The target was a gp53-like domain-containing protein from Megamonas, possibly a single domain of it, with the sequence: MRHRTTFIHSSSGNNLGEFNYNEKGYYWKLPNGLIFQWGYIKAEHGAGHGTDYVEFPISFTNKAIMGTGNVSNSTTGLDYNSGGVDNLTTKGMKISCDNPGAYWLAIGN

The starting design was a 64-residue helical minibinder: MSEERPFERIKSYADLIEALHELSEGYESDPEEFERRLEEFLEVLEEIAEDEDSELGRFLREAA

Modelled complex:
């Protein structure tokens, strides 16, 4: 099945932007021009931690502004959750993660 | 006053990550429910962006 873009509008006629997903994760192009991308990346490291490269579901059109990974409210206060992003580009980022994987988020335009 | 918002109130990037992942789980199980939740989530983001005391709100306004 070809990838499809879902356009979502409220009953008031407001544009809710475009939401879709692929094997790399989810993306949402907000009406104001921001793009949120997020997903889960599996990690299979012998030591239980390491780095992995996240390829974004789509490329940001102008700039990747922010990225983060291994952040979870259920693990608030764990240091390795807070320090894990390098090489943030429009196409992806390198994150620090543990087995079994990491939740990640990137925001840009 | 709404009885329920999509997920919890969002104050930080960690809250945002959790809310987005909960939203995507709803998509897999019930696409019609997902559309309602997406609309509610956008309303929450707009409220955050209007809150001048919110650091996340400032980020959302500046990034746009």
């Amino acid at each position: 099945m070809r990838h499809r873009t879902t356009f979502i509008h409220s009953s008031s006629g407001n544009n809710l932007g475009e939401f879709n997903y692929n094997e790399k994760g989810y993306y949402w192009k907000l009406p104001n021009g921001l793009i949120f991308q997020w997903g889960y990346i599996k990690a299979e490291h012998g030591a239980g931690h390491g780095t992995d490269y996240v390829e974004f579901p789509i490329s940001f059109t102008n700039k990747a502004i922010m990225g983060t990974g291994n952040v979870s409210n259920s693990t608030t206060g764990l240091d390795y959750n807070s320090g894990g992003v390098d090489n943030l580009t429009t196409k992806g980022m390198k994150i620090s993660c543990d087995n079994p994987g990491a939740y990640w988020l990137a925001i840009g335009n | 006053m709404s009885e329920e918002r999509p997920f919890e109130r969002i104050k930080s990037y960690a809250d945002l990550i959790e809310a987005l992942h909960e939203l995507s789980e709803g998509y897999e199980s019930d696409p019609e429910e997902f559309e309602r939740r997406l609309e509610e989530f956008l309303e929450v983001l707009e409220e955050i962006a209007e809150d001048e005391d919110s650091e996340l709100g400032r980020f959302l306004r500046e990034a746009a």

The site lay mostly on the target's strands. Binder helix 1 ran across the target's Phe36, Trp38, Tyr103 and Leu105 toward Tyr26, Phe19 and Tyr21. Helix 2 covered target Leu16 and Trp28, and helix 3 met target Leu34, Ile65, Met66 and Ile107. All structures and binding changes described here were computed, not measured. Each trial edited the binder of best predicted affinity so far, called the incumbent.

With Leu16Lys, Glu28Met and Glu39Asp present, the binder's predicted hold loosened greatly. No reliable bound arrangement emerged. Binder Leu16 had rested on target Phe36 and Leu105, where a charge would probably be costly. However, Glu39 had also touched the target, at Ser10 and Leu16, and loop residue Glu28 changed too, so no single edit could be blamed.

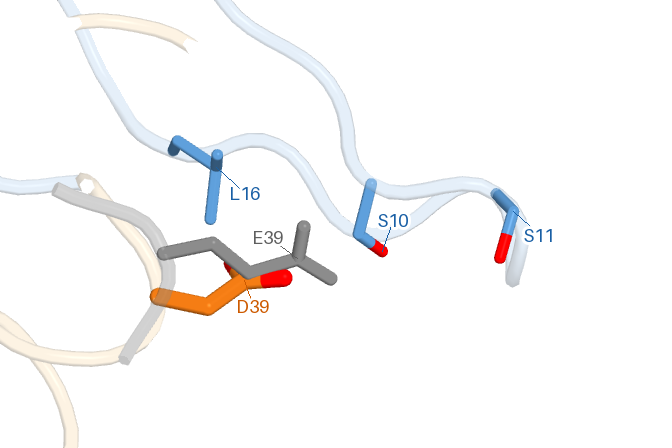
Glu39Asp, overlaid on the earlier pose, with the old side chain gray, the new one orange and target Ser10, Ser11 and Leu16 blue. These views use one predicted model apiece and draw its polar contacts as dashes; the discussion ignores those that don't recur across predictions.

Computationally, the binder carrying His21Gln bound comparably to the incumbent. Glutamine kept contact with target Tyr103 but gave up histidine's packing on Trp38 and Gly39 and its hydrogen bond to the Gly39 backbone. A new hydrogen bond from binder Ser24 to target Trp38 may have compensated. The edit was not kept.

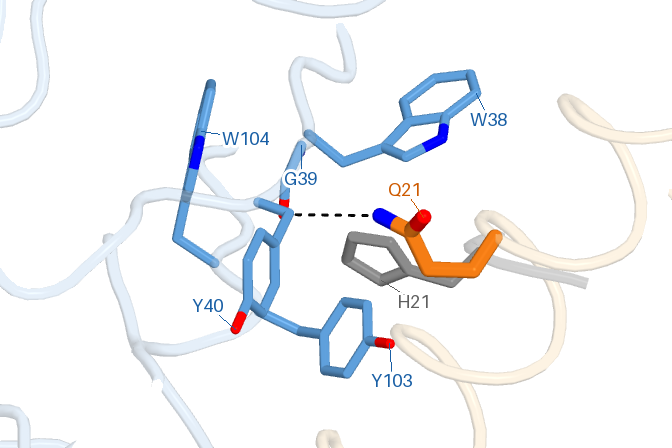
His21Gln beside target Trp38, Gly39 and Tyr103.

For Leu20Val, Glu28Met and Phe59Gln, the predicted result was far poorer binding. The complex could not be modelled with confidence. Binder Leu20 had lain against target Phe36 and Trp38, and Phe59 against Ile65, Met66 and Ile107. Shortening one hydrophobic side chain while making another polar plausibly undermined both patches.

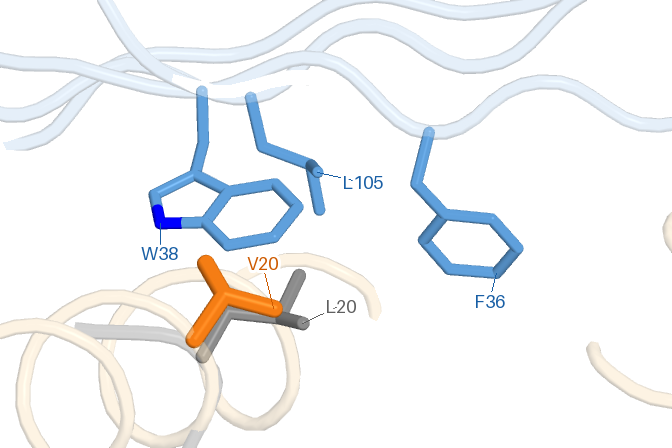
Leu20Val beside target Phe36, Trp38 and Leu105.

The Glu18Ser variant's computed affinity was about the same as the incumbent's. The glutamate had only grazed target Asn73 and serine made no lasting contact, suggesting a peripheral position. The incumbent stood.

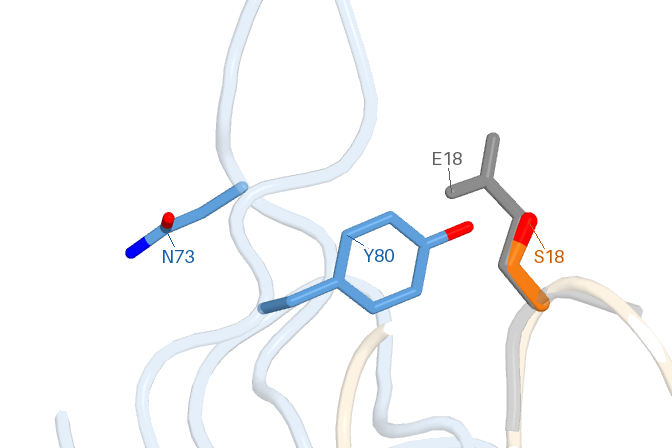
Glu18Ser near target Asn73 and Tyr80.

As for Ser24Ala, the binder was predicted to bind more tightly. Both residues packed against target Tyr26, so the contacts did not explain the gain. Alanine favors helices and has no hydroxyl to desolvate beside an aromatic ring, and either property may have helped. This variant became the incumbent.

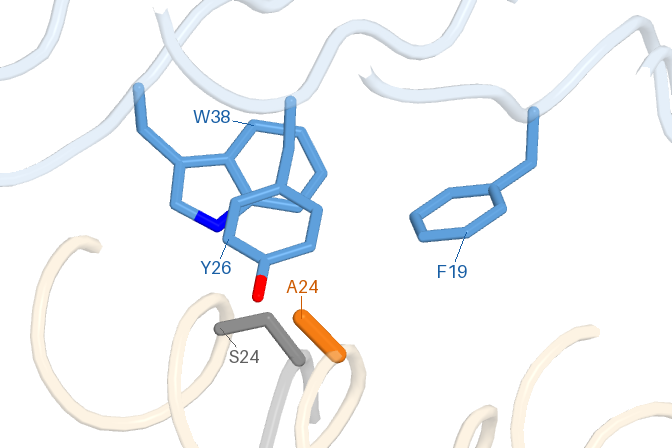
Ser24Ala among target Phe19, Tyr26 and Trp38.

Given Leu38Ala, Phe41Met and Glu47Arg, the variant was expected to surpass the incumbent. In helix 2, Ala38 and Met41 both stayed on target Trp28, although Ala38 no longer reached target Leu16, and position 47 remained clear of the target. Binder Leu20 and Leu23 now met Trp28 as Leu45 left it, and binder Tyr27 reached target Thr6. Slimmer side chains may have let helix 1 close in on the tryptophan. All three edits were carried forward, their separate contributions unknown.

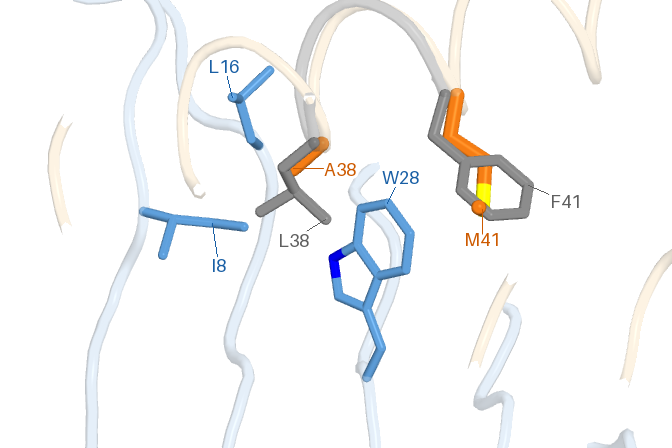
Leu38Ala and Phe41Met beside target Ile8, Leu16 and Trp28.

Once Tyr27Ala was introduced, the modelled hold weakened. The tyrosine had packed against target Thr6, Phe19 and Tyr21 and hydrogen-bonded to Thr6, whereas alanine reached only Phe19. Binder Ile17 and Ala63 also lost their contacts with target Tyr103 and Leu34, respectively. A large ring seemed useful for spanning this end of the site.

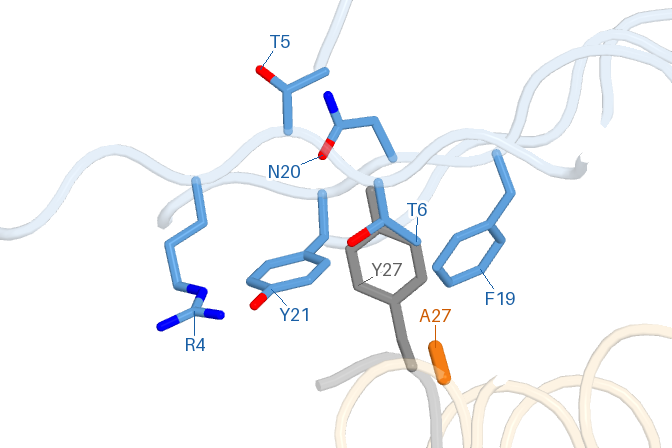
Tyr27Ala beside target Thr6, Phe19 and Tyr21.

In the computation, the binder carrying Leu20Lys, Leu42Val and Phe59Ala compared very unfavorably with the incumbent. It had no dependable pose. Every helix had lost a hydrophobic anchor: Leu20 from target Trp28, Phe36 and Trp38, Leu42 from target Leu16, Trp28, Leu30 and Pro31, and Phe59 from the patch around target Met66. Both the added charge and the lost bulk could have contributed.

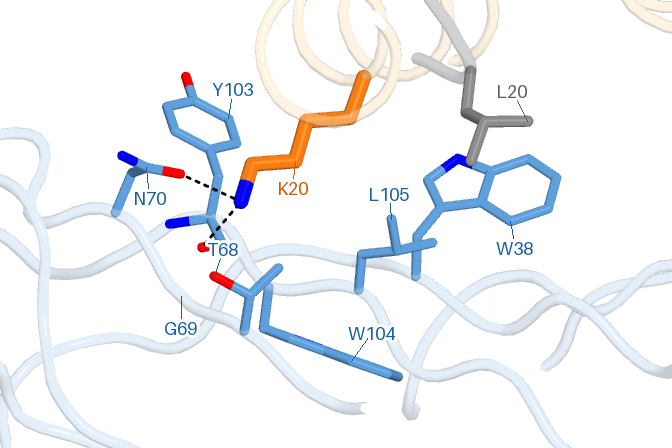
Leu20Lys with target Trp38, Tyr103 and Leu105.

The predicted outcome of Ala14His, Leu20Trp and Ala64Met was much poorer binding. No trustworthy complex was obtained. The two alanines had only brushed the target, whereas Leu20 sat amid its aromatic rings. Tryptophan may have been too large for that space, although the enlarged alanines could also have clashed.

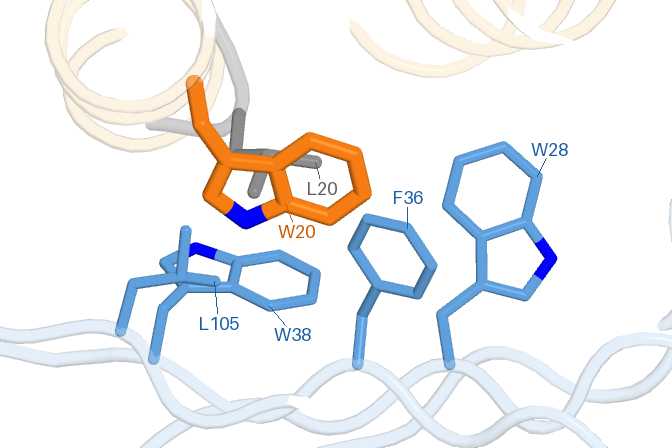
Leu20Trp among target Trp28, Phe36 and Trp38.

The variant with Phe34Leu and Glu35His had a far lower computed affinity than the incumbent. Binder Phe34 had packed against target Ile8 and Phe19, but leucine made no stable contact. His35 kept Ile8 and added target Leu16, and binder Leu23 reached Phe19, yet binder Tyr27 lost both Thr6 and Phe19. The phenylalanine may have supported this whole aromatic cluster, though its edit was not tested alone.

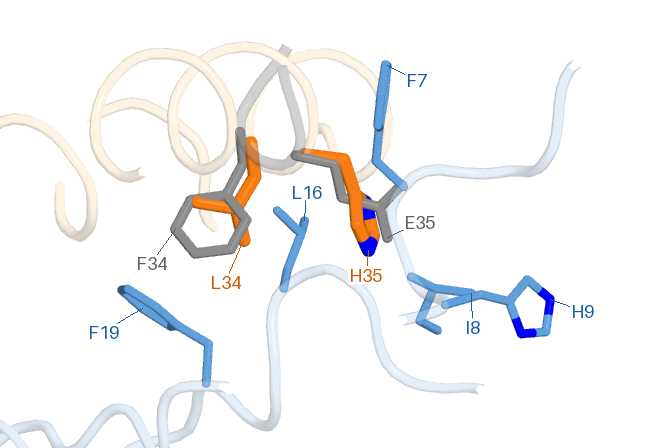
Phe34Leu and Glu35His beside target Ile8, Leu16 and Phe19.

With Ala14Gln, Ala38Tyr and Glu39Val, the binder was predicted to bind more loosely. Tyr38 packed against target Leu16, Phe19 and Trp28, and hydrogen-bonded to Trp28 and the backbone of Leu16 and Gly17. However, Val39 lost target Ser10 and scarcely met Leu16, while binder Tyr27 and Phe34 lost Thr6 and Ile8, respectively. Position 14 stayed marginal. The tyrosine's new contacts may have come at the expense of its neighbors' fit.

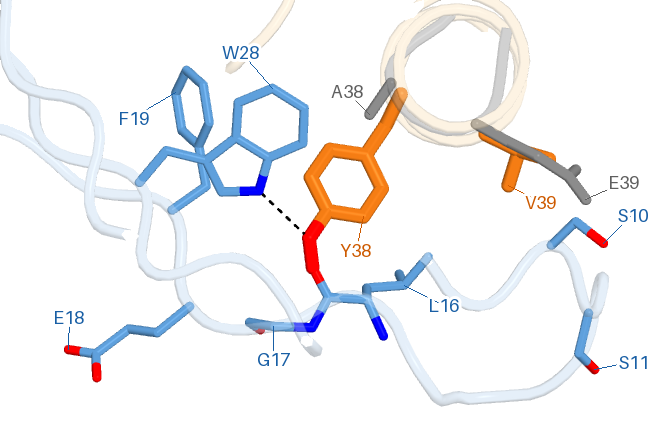
Ala38Tyr and Glu39Val with target Ser10, Leu16, Gly17, Phe19 and Trp28.

Given Ala14Val, Ile17Val and Leu20Ser, the variant was expected to fall far short of the incumbent. Its placement on the target was uncertain. Binder Ile17 had covered target Tyr103 and Leu105, so shrinking it while making Leu20 small and polar probably stripped much of helix 1's hydrophobic face.

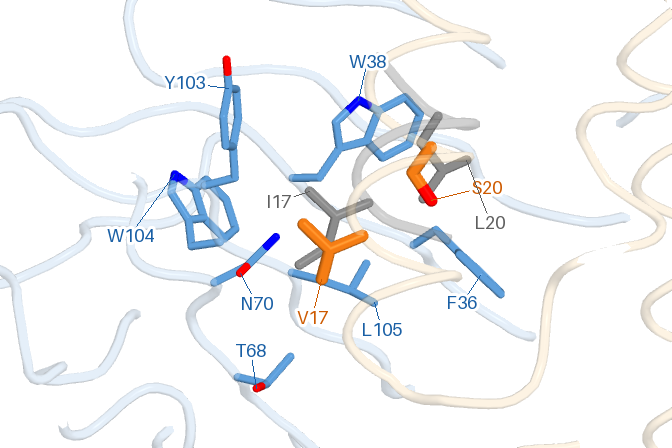
Ile17Val and Leu20Ser beside target Phe36, Trp38, Tyr103 and Leu105.

With Tyr13Val in place, the predicted hold loosened. Valine retained target Thr68 but lost the tyrosine's contact with Met66. Leaving that methionine uncovered was a plausible cost, as was valine's modest helix propensity.

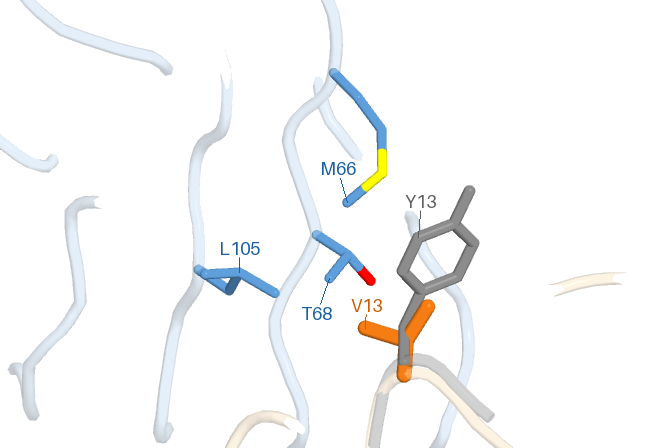
Tyr13Val beside target Met66, Thr68 and Leu105.

Computationally, the binder carrying Met41His bound far less favorably than the incumbent. Methionine had packed against target Trp28, which histidine hardly reached. Binder Ile17, Glu28 and Glu35 also lost interactions, with target Tyr103, Tyr21 and Ile8, respectively. Since phenylalanine had also packed here, histidine's polarity was a likelier problem than its ring.

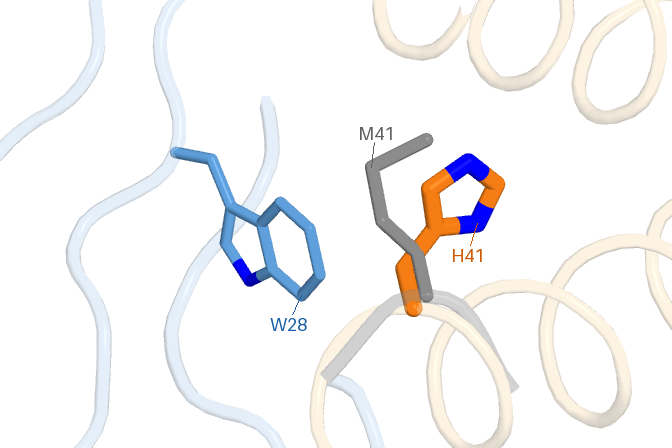
Met41His beside target Trp28.

For Ala24Asn with Tyr27His, the prediction was far poorer binding. Asn24 kept target Tyr26 but lost Phe19, and His27 kept only Tyr21. Binder Leu20 also came away from target Trp28 and Phe36, and Glu28 lost its hydrogen bond to Tyr21. Together, these polar replacements seemed to disturb the seating of helix 1.

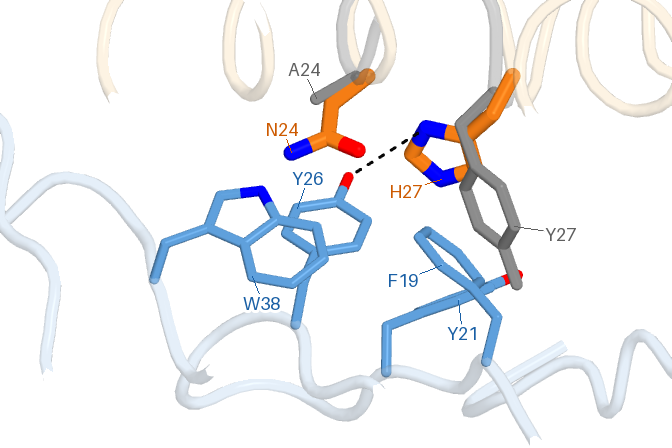
Ala24Asn and Tyr27His with target Phe19, Tyr21 and Tyr26, the old binder overlaid on the new pose.

The variant with Ile17Leu and Ala49Met had a higher modelled affinity than the incumbent. Leu17 kept target Tyr103 and Leu105 and added Trp38 and Trp104, while Met49 merely skimmed target Asn32. Binder Leu60 and Ala64 gained target Leu34, and the Ala63 backbone hydrogen-bonded to Asn109, although binder Tyr27 lost Thr6 and Glu35 lost Ile8. Leucine, which branches farther from the backbone than isoleucine, may have fitted the aromatic patch better, but neither edit was tested alone. Both passed into the new incumbent.

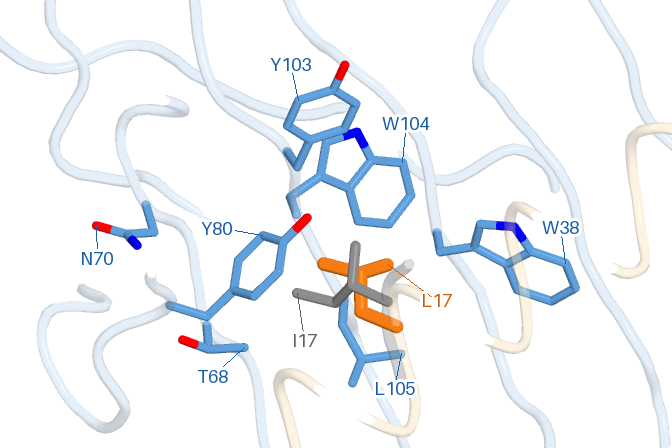
Ile17Leu among target Trp38, Tyr103, Trp104 and Leu105.

Carrying Tyr13Pro, His21Gln and Arg37Leu, the binder was predicted to bind more loosely. Pro13 held target Met66 but lost Leu105 and Ile107, Gln21 only brushed its surroundings, and position 37 remained off the interface. Hydrogen bonds from binder Tyr27 to the target's Phe19 backbone and from Glu28 to target Tyr21 also disappeared, perhaps contributing to the decline.

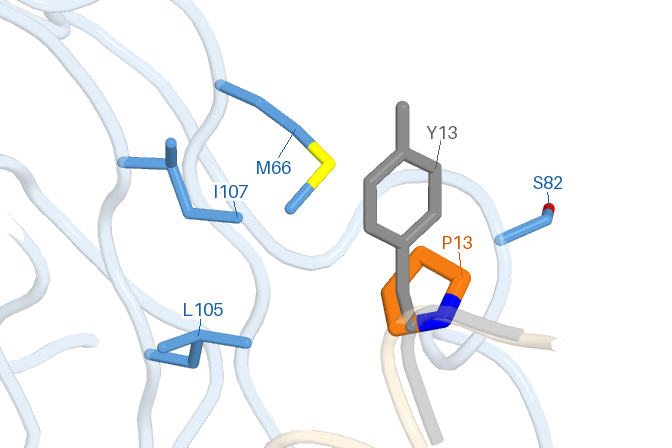
Tyr13Pro beside target Met66, Leu105 and Ile107.

Given His21Ala and Ala24Pro, the variant was expected to fall short of the incumbent. Ala21 lost target Gly39 and Tyr103 and barely reached Trp38, while Pro24 added Phe19 to Tyr26. Binder Tyr27 exchanged its hydrogen bond with Phe19 for one with Thr6, and the Leu20 backbone regained one with Trp38. Reduced packing at position 21, or proline straining the helix, may have outweighed those gains.

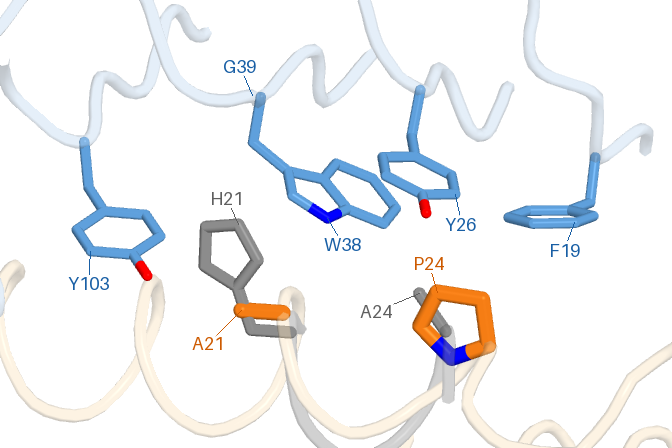
His21Ala and Ala24Pro with target Phe19, Tyr26, Trp38 and Tyr103.

With Pro6Lys, Tyr13Pro and His21Gln present, the predicted hold was essentially unchanged. Loop position 6 made no lasting contact, Pro13 again kept target Met66, and Gln21 grazed Trp38 and Tyr103. The same two helix 1 edits had fared worse alongside Arg37Leu, but here the hydrogen bonds of binder Tyr27 and Glu28 survived. The contacts did not show why edits away from the interface made that difference. The incumbent was retained.

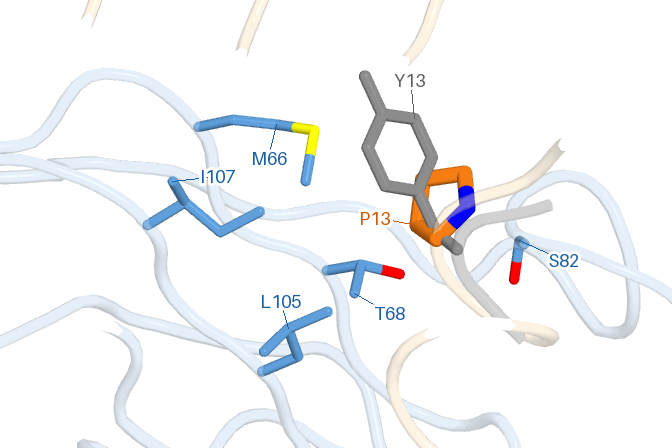
Tyr13Pro with target Met66, Thr68, Leu105 and Ile107.

The best design overall therefore carried Ile17Leu, Ser24Ala, Leu38Ala, Phe41Met, Glu47Arg and Ala49Met. It had a confidently modelled interface and was predicted to bind far better than the starting design.

Its sequence was: MSEERPFERIKSYADLLEALHELAEGYESDPEEFERRAEEMLEVLERIMEDEDSELGRFLREAA

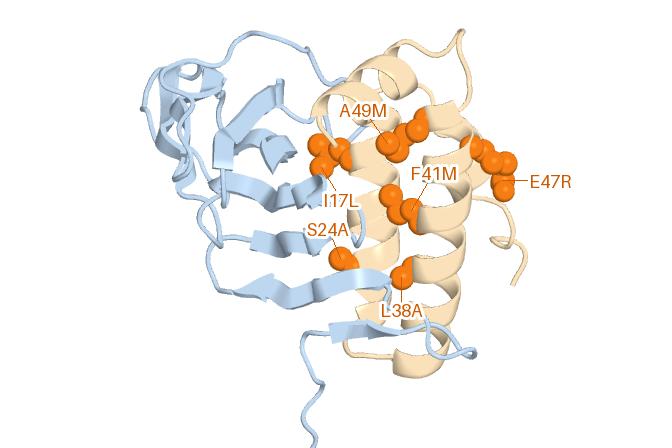
The final complex, with the target pale blue, the binder pale orange and side chains differing from the start as orange spheres.

The predictions favored a well-fitted hydrophobic surface over the target's Trp28, Phe36 and Trp38. On helix 1, this meant leucines at binder positions 17 and 20, a small nonpolar residue at 24, and tyrosine at 27 against target Phe19 and Tyr21. Position 13 did best when it reached target Met66, and position 21 accepted histidine or glutamine. On helix 2, the favored set was Phe34, a compact Ala38, and nonpolar Met41 and Leu42 around target Trp28, with Glu39 at the rim. Binder Leu16 and Leu45 covered target Phe36, while Phe59 and Leu60 covered the patch around Ile107.

The clearest things to avoid, from single edits, were histidine at 41, alanine at 27 and valine at 13. Every variant that replaced binder Leu16, Leu20, Phe34, Leu42 or Phe59 was also predicted to bind far worse, though always with other edits present. Across this site, the predictions favored side chains that fitted alongside their neighbors over those that simply added bulk or contacts.